Engineer: A phenylalanine on a strand, with leucine, valine and isoleucine nearby, marks this site on the 50S ribosomal protein L7Ae-like protein from Clostridia bacterium.

The target sequence is: MLMHRLKDAEEKVVGYKQALKAIERGRAQLVFLADNAPENLRVSILEMCQNRGVAIVEVASMTDLGKACGIQVDASVAAILNPHHHNS

The starting nanobody is: EVQLVESGGGLVQAGGSLRLFCAASGFTVSNNIMAWLRQAPGKRREWVALILQDGSTLYADSVKDRFTISRDNAKNTVSLQMNSLKPEDTAIYFCARLGSALDDLWGQGTQVTVSS

In silico complex, binder last:
């Protein structure tokens, strides 16, 4: 999975479960959320981002978010991770 | 005390260029995710460009390769260079510091009008 505007050293995740995990662990720097994603997913992501102080950008559709992430499928949520790539 | 002030808007012919400026006070732009958004009459606000703390940039598909976001950490400002302007770029442009959904900080906006 690639986001074609991001530097090689940055890590990203795509998908609701991966994004939610990253937010919970304090690893998410910026979250992208599709406006037409299922409402229960949207509510969960918005609440977690507010509680954790994570910046969020809404994208018009899951198709647009998939394209922005450089994948051939729709995406409901994606997250850009904080810039560290060797810690576990 | 914390504030963002946009400037540089105006009327320009299609194919022309403008550069918008955003002056921040009360916080450091390089410690935050900064963005430009725009809102045309009767339409929803849409994001245009983002610059992350590490200087990485992201653009909406509609402005890719025409707009460039940058920042000047010494002056604590963010800029948006807009080239090859089209009438559909007509909007109020807002500088923002992104937070969680309810915690975004916004400027008052600057009008950009692109005539044919």
């Amino acid at each position: 999975m690639l986001m074609h505007r991001l530097k090689d050293a940055e890590e990203k995740v795509v998908g609701y479960k991966q994004a939610l995990k990253a937010i919970e662990r304090g690893r998410a720097q910026l979250v992208f959320l599709a406006d037409n994603a299922p409402e229960n997913l949207r509510v969960s992501i918005l609440e977690m981002c507010q509680n954790r102080g994570v910046a969020i950008v809404e994208v018009a559709s899951m198709t647009d978010l998939g394209k922005a992430c450089g994948i051939q499928v729709d995406a409901s949520v994606a997250a850009i991770l904080n810039p560290h790539h060797h810690n576990s | 005390e914390v504030q963002l002030v946009e400037s540089g808007g105006g009327l320009v012919q299609a194919g022309g260029s403008l550069r918008l400026f955003c002056a921040a006070s009360g916080f450091t732009v390089s410690n935050n995710i900064m963005a430009w958004l725009r809102q045309a009459p009767g339409k929803r606000r849409e994001w245009v460009a983002l610059i992350l703390q590490d200087g990485s940039t992201l653009y909406a598909d509609s402005v890719k390769d025409r707009f460039t976001i940058s920042r000047d950490n010494a002056k604590n400002t963010v800029s948006l260079q807009m080239n090859s302007l089209k009438p559909e770029d007509t909007a109020i442009y807002f500088c923002a510091r992104l937070g969680s959904a309810l915690d975004d900080l916004w400027g008052q906006g600057t009008q950009v009008t692109v005539s044919s």

What holds them together?

Analyst: All structures and binding effects here are computed, and none has been tested experimentally. Numbering is sequential along each chain, without an antibody scheme. The binder's Trp47, Leu50, Leu52, Leu58 and Leu98 cover the target's Phe32, Val57 and Ile80. Binder Gly99 makes a backbone hydrogen bond with target Ile56, and binder Arg44 forms a salt bridge with target Asp35. Each trial mutates the parent, meaning the best design so far.

Engineer: What does S56K+L58I in CDR2 do?

Analyst: Ser56 hydrogen-bonds to target Glu10, while Leu58 rests on target Leu6 and Phe32. Predicted affinity is far lower, and no reliable pose emerges. Either the lost hydrogen bond or isoleucine's different branching could be responsible.

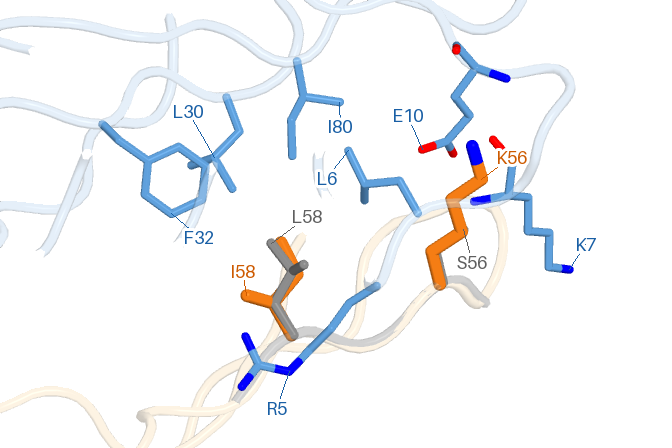
S56K+L58I overlaid on the parent's pose near target Glu10 and Phe32, with old side chains gray, new ones orange and target residues blue. In every panel, a dashed line is a polar contact in that particular model; the discussion ignores those that don't recur across predictions.

Engineer: And T57L, between those positions?

Analyst: Thr57 only grazes target Arg5. The mutant ranks better and becomes the parent. Leu57 packs against target Met1, and both it and binder Tyr59 gain backbone hydrogen bonds with target His4, although Leu58 leaves target Leu6. The longer nonpolar side chain probably helps settle the target's N-terminus alongside CDR2.

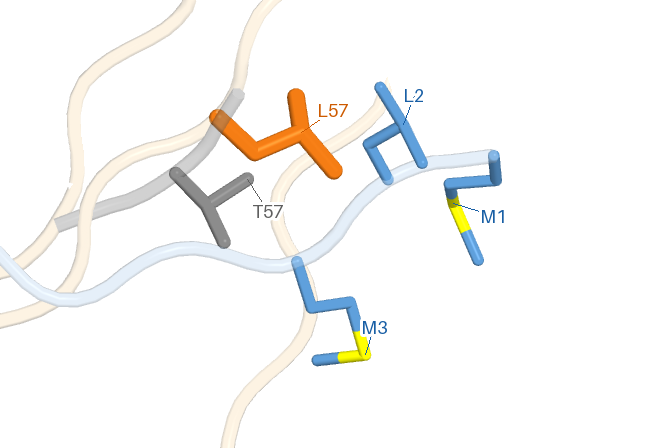
T57L beside target Met1, Leu2 and Met3.

Engineer: How about D54Q+L102Q?

Analyst: Asp54 in CDR2 brushes target Pro83, and Leu102 in CDR3 brushes target Gln50. Computed binding goes down. Neither glutamine makes much contact, the pose shifts, and binder Tyr59 loses its bond to target His4. That loss may matter, though neither mutation is isolated.

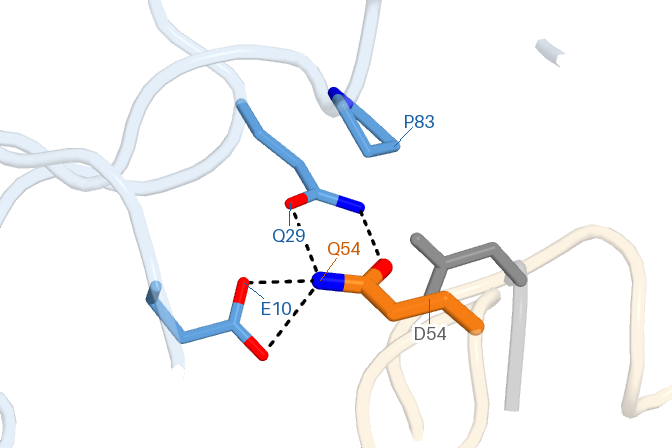
D54Q near target Glu10, Gln29 and Pro83.

Engineer: What happens with L50I+S56K?

Analyst: Leu50 in CDR2 lies on target Phe32 and Val57, and Ser56 now has no stable contact. The pair is predicted to be advantageous and is carried forward. Ile50 packs on target Leu30 and Phe32, while Lys56 just reaches target Gln29 and Leu81. Isoleucine may fit the hydrophobic strand better, but the credit cannot be divided. Lysine's acceptance here casts suspicion on L58I in the first trial, although that parent differed.

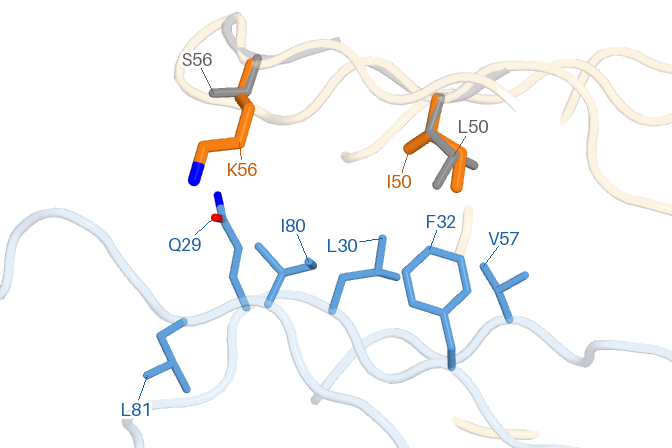
L50I+S56K with target Gln29, Leu30, Phe32 and Leu81.

Engineer: What about L58R alone?

Analyst: Leu58 sits against target Phe32 and Ile80. The mutant is predicted to bind far more weakly, with no dependable pose. Arginine likely puts a long, charged side chain where the target offers a compact nonpolar seat.

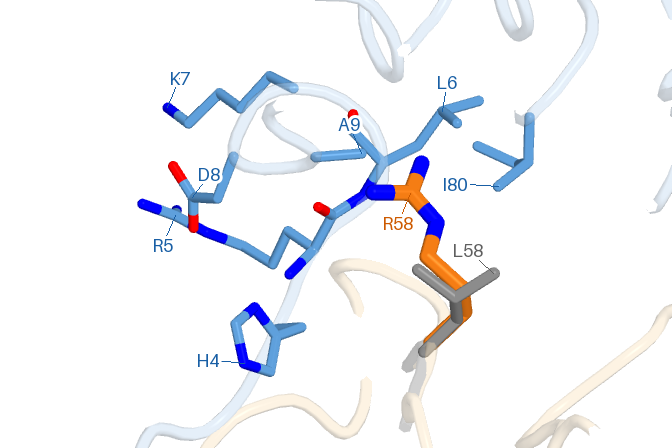
L58R overlaid on the parent's pose near target Arg5, Leu6 and Ile80.

Engineer: How does L52I+D103Y fare?

Analyst: Leu52 in CDR2 packs against target Gln29, and Asp103 in CDR3 hardly meets target Gln50. This ranks much worse, and the complex cannot be modeled with confidence. Branching beside the backbone could disturb CDR2, or tyrosine could disturb CDR3.

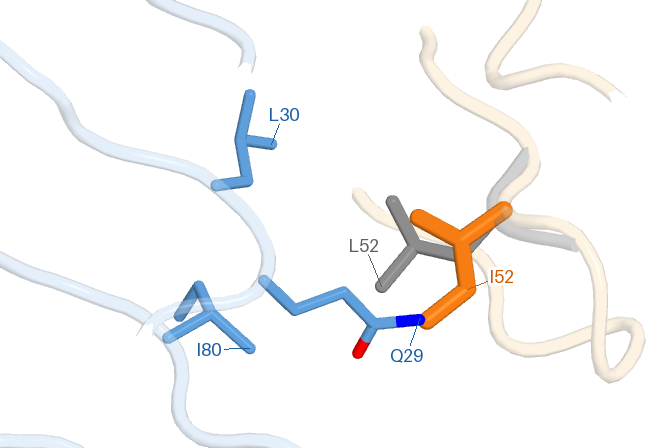
L52I overlaid on the parent's pose beside target Gln29, Leu30 and Ile80.

Engineer: And L58E+Y59K?

Analyst: Leu58 covers target Phe32 and Ile80, while Tyr59 packs on target Met3 and bonds to the His4 backbone. Computed binding goes down sharply. Glu58 keeps Ile80 but loses Phe32 and sits near the like charge of target Glu10. Lys59 finds no lasting contact. An acid on this nonpolar patch is a plausible cause, though both positions change.

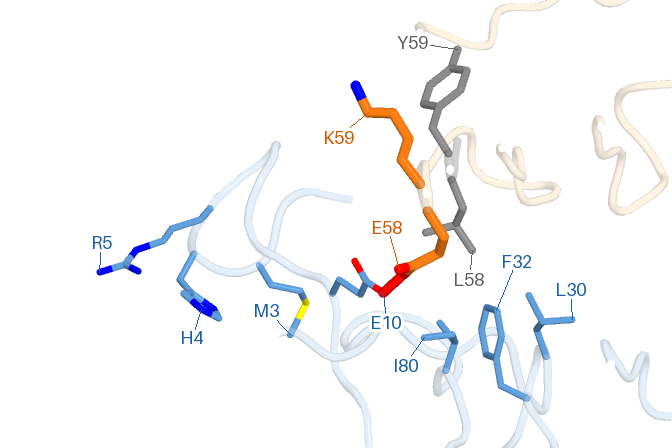
L58E+Y59K near target Met3, His4, Glu10 and Phe32.

Engineer: What comes of Y59G+D103Y?

Analyst: Tyr59 again starts on target Met3 and His4, with Asp103 at the fringe of target Gln50. The combination is predicted to be severely damaging and yields no trustworthy pose. Glycine removes packing and may loosen the backbone, but D103Y also appears in the L52I variant and could explain both results.

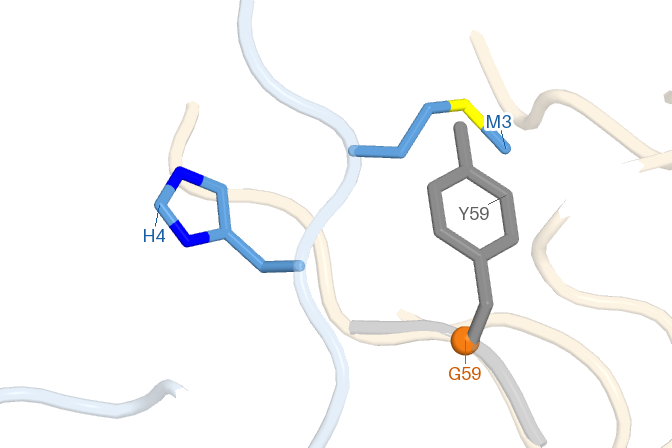
Y59G overlaid on the parent's pose beside target Met3 and His4.

Engineer: What is the effect of I33T+L98E?

Analyst: Ile33 in CDR1 leans on target Gln29, and Leu98 in CDR3 on target Val57. Predicted affinity is much lower, and the binder's placement is uncertain. Both mutations make a nonpolar contact polar, and glutamate against valine seems especially costly.

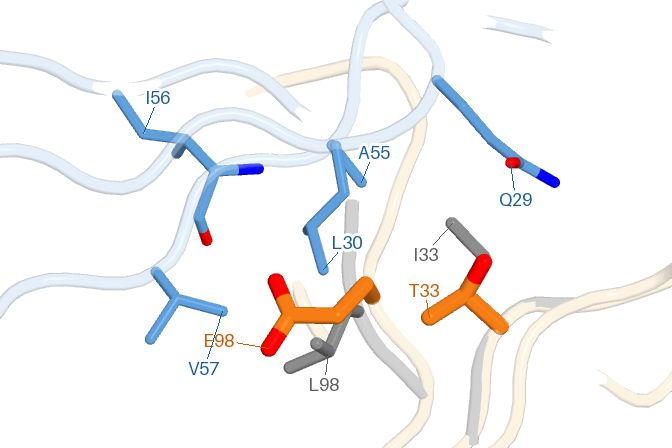
I33T+L98E overlaid on the parent's pose near target Gln29 and Val57.

Engineer: How does L57Q+L98V compare?

Analyst: In this parent, Leu57 lightly touches target Met1 and His4, and Leu98 packs on target Val57. The variant ranks worse. Gln57 holds no steady contact, Val98 packs on target Ala55 instead, and binder Tyr59 loses its backbone bond. Glutamine may be too polar for the N-terminus, or valine too short for leucine's role.

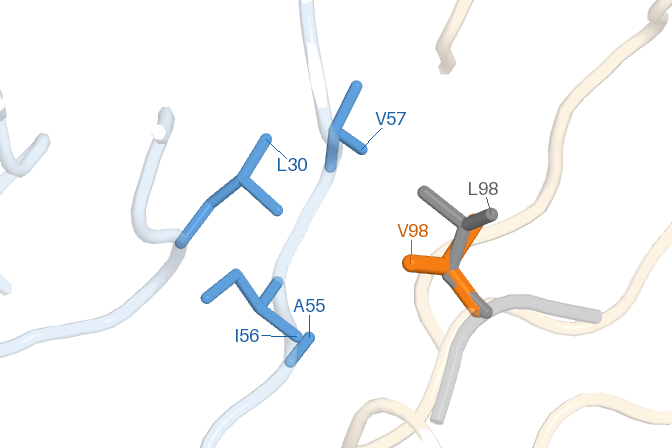
L98V beside target Ala55, Ile56 and Val57.

Engineer: What about I33H+Y59K?

Analyst: Ile33 contacts target Gln29, and Tyr59 contacts target Met3 and His4. This design is predicted to bind more tightly and becomes the parent. His33 keeps the packing and adds a hydrogen bond to the Gln29 backbone. Lys59 retains the His4 backbone bond and lies along target Met3, His4 and Arg5, probably using its flexible hydrocarbon stem. Binder Leu57 also regains its grip on the N-terminus. Either mutation could drive the gain, and the result makes Glu58 the likelier problem in L58E+Y59K.

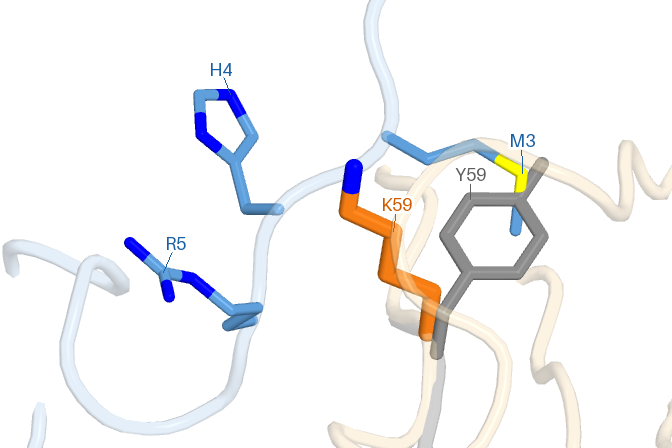
Y59K alongside target Met3, His4 and Arg5.

Engineer: And L52P+L98V?

Analyst: Leu52 rests on target Gln29 and Leu30, and Leu98 on target Val57. Computed binding goes down steeply, leaving no credible pose. Proline may distort CDR2 while valine shortens the reach of CDR3.

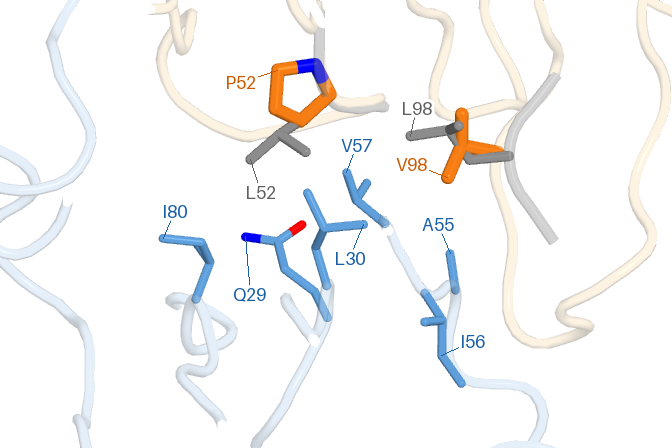
L52P+L98V overlaid on the parent's pose near target Gln29, Leu30 and Val57.

Engineer: What does I50F+D103R do?

Analyst: Ile50 packs on target Leu30 and Phe32, whereas Asp103 has no consistent partner. It ranks far worse. Phe50 trades target Leu30 for Val57, and Arg103 finds no partner either. Binder Trp47 loses target Phe32, and Lys59 loses packing on target His4 and Arg5. The ring may crowd the center, though an indirect effect of arginine remains possible.

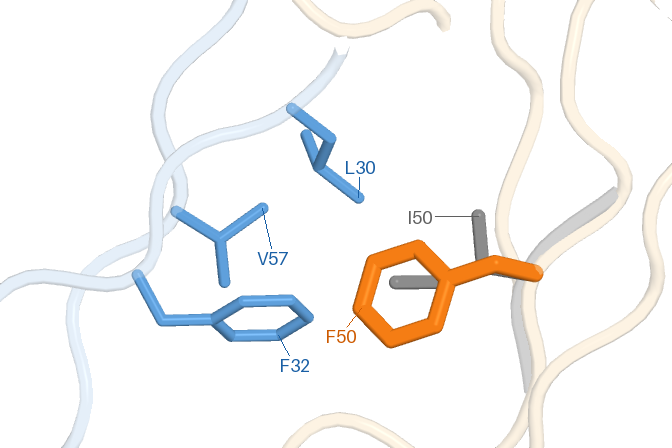
I50F against target Leu30, Phe32 and Val57.

Engineer: How does K59Y+S100G turn out?

Analyst: Lys59 spans target Met3, His4 and Arg5, and Ser100 in CDR3 packs on target Gln50. Predicted affinity is substantially lower. Tyr59 keeps the backbone bond but packs only on Met3, and binder Leu57 loses its own bond to His4. Gly100 merely skims target Val54 and Ala55. This fits lysine supporting the N-terminal contacts, but losing serine may also count.

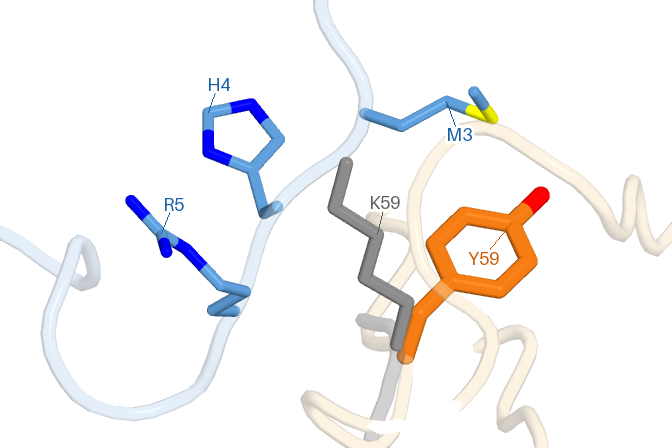
K59Y beside target Met3, His4 and Arg5.

Engineer: What about L57V by itself?

Analyst: Leu57 packs on target Met1 and Met3 and bonds to the His4 backbone. The mutant is predicted to bind more weakly. Valine only grazes Met3 and His4, and the backbone bond disappears. It is probably too short to hold the methionines.

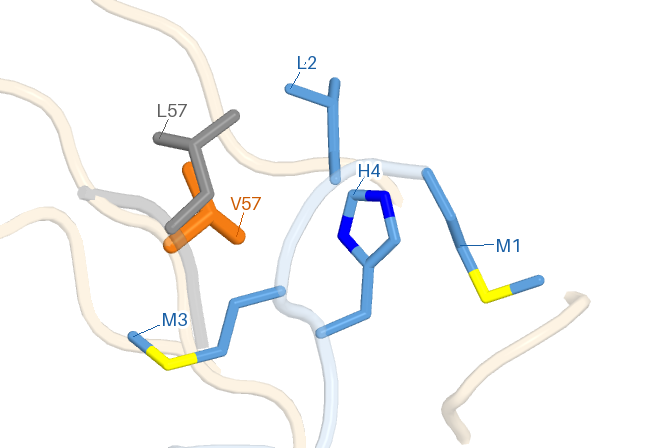
L57V near target Met1, Met3 and His4.

Engineer: And I50L+K56S, which restores the starting residues?

Analyst: Ile50 sits on target Leu30 and Phe32, while Lys56 brushes target Gln29, Leu81 and Pro83. The reversal is predicted to be very damaging. Leu50 makes only faint contacts, Ser56 hardly reaches target Glu10, and binder Leu52 loses target Leu30. Looser central packing is a likely cause, but the two mutations again travel together.

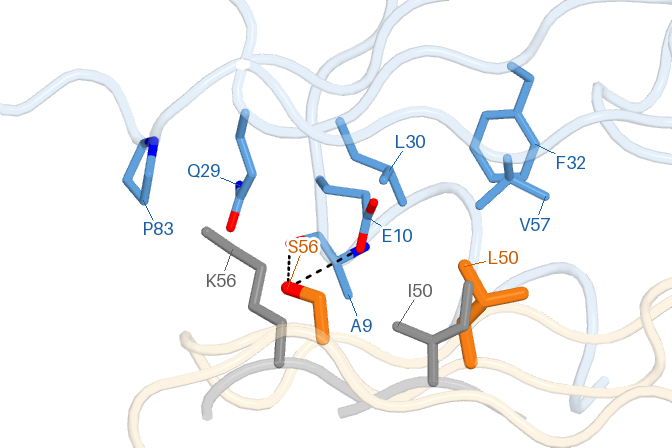
I50L+K56S near target Glu10, Leu30, Phe32 and Val57.

Engineer: What happens with L57F?

Analyst: Leu57 starts on target Met1 and Met3, with its backbone bonded to target His4. The mutant ranks worse. Phe57 preserves the bond and the Met3 contact but loses Met1. Shape therefore seems to matter as well as hydrophobicity.

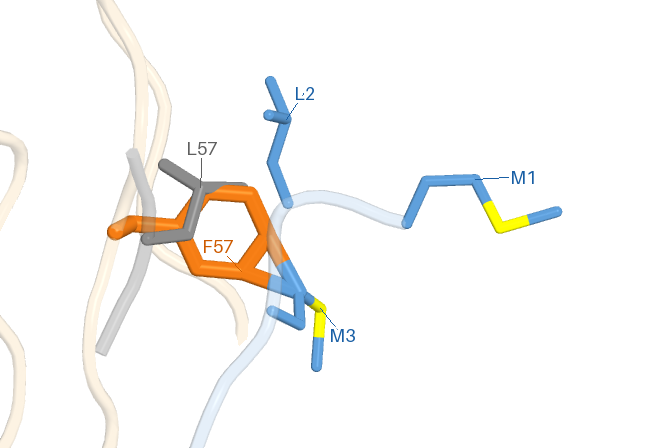
L57F beside target Met1, Leu2 and Met3.

Engineer: How about L58V+S100L?

Analyst: Leu58 packs on target His4, Phe32 and Ile80, and Ser100 on target Gln50. Predicted affinity is far lower, without a convincing pose. Valine may underfill the nonpolar seat, and leucine may be too bulky beside Gln50.

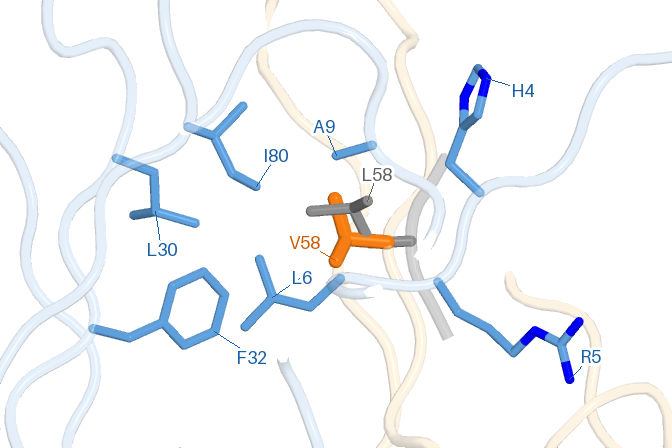
L58V overlaid on the parent's pose near target His4, Phe32 and Ile80.

Engineer: Which design comes out best overall?

Analyst: The one carrying I33H+L50I+S56K+T57L+Y59K. It ranks far better than the start, and its interface is predicted with confidence.

Its sequence is: EVQLVESGGGLVQAGGSLRLFCAASGFTVSNNHMAWLRQAPGKRREWVAIILQDGKLLKADSVKDRFTISRDNAKNTVSLQMNSLKPEDTAIYFCARLGSALDDLWGQGTQVTVSS

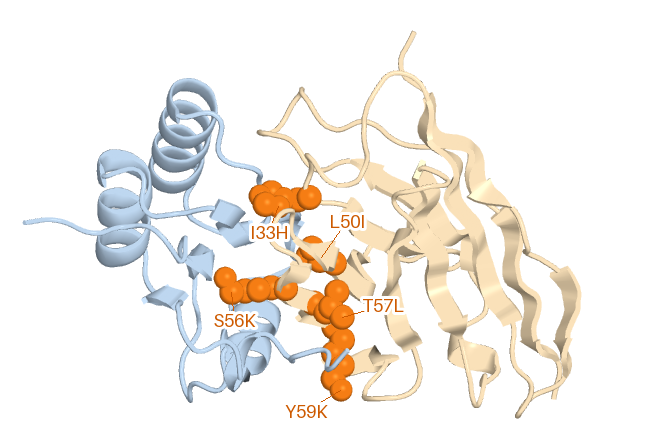
The final complex, with the target pale blue, the binder pale orange and side chains that differ from the start as orange spheres.

Engineer: So what does this target want from a binder?

Analyst: The predictions favor a closely fitted nonpolar center. Binder Trp47, Ile50, Leu52, Leu58 and Leu98 cover target Leu30, Phe32, Val57 and Ile80. Position 58 looks especially demanding, since every variant replacing its leucine ranks far worse, although only arginine appears alone.

Along the target's N-terminus, they favor backbone hydrogen bonds to His4 from binder positions 57 and 59. Leucine suits 57 better than threonine, valine or phenylalanine. Lysine at 59 is favored together with His33, which bonds to the target's Gln29 backbone, and Lys56 is favored together with Ile50. At the edges, the best design keeps Arg44 paired with target Asp35, Gly99 bonded to target Ile56, and a small serine at 100 against target Gln50.

They argue against charge at binder position 58 and, less certainly because those mutations come in pairs, against charge or shortening at 98, a ring at 50, isoleucine or proline at 52, glycine at 59, and large residues at 103.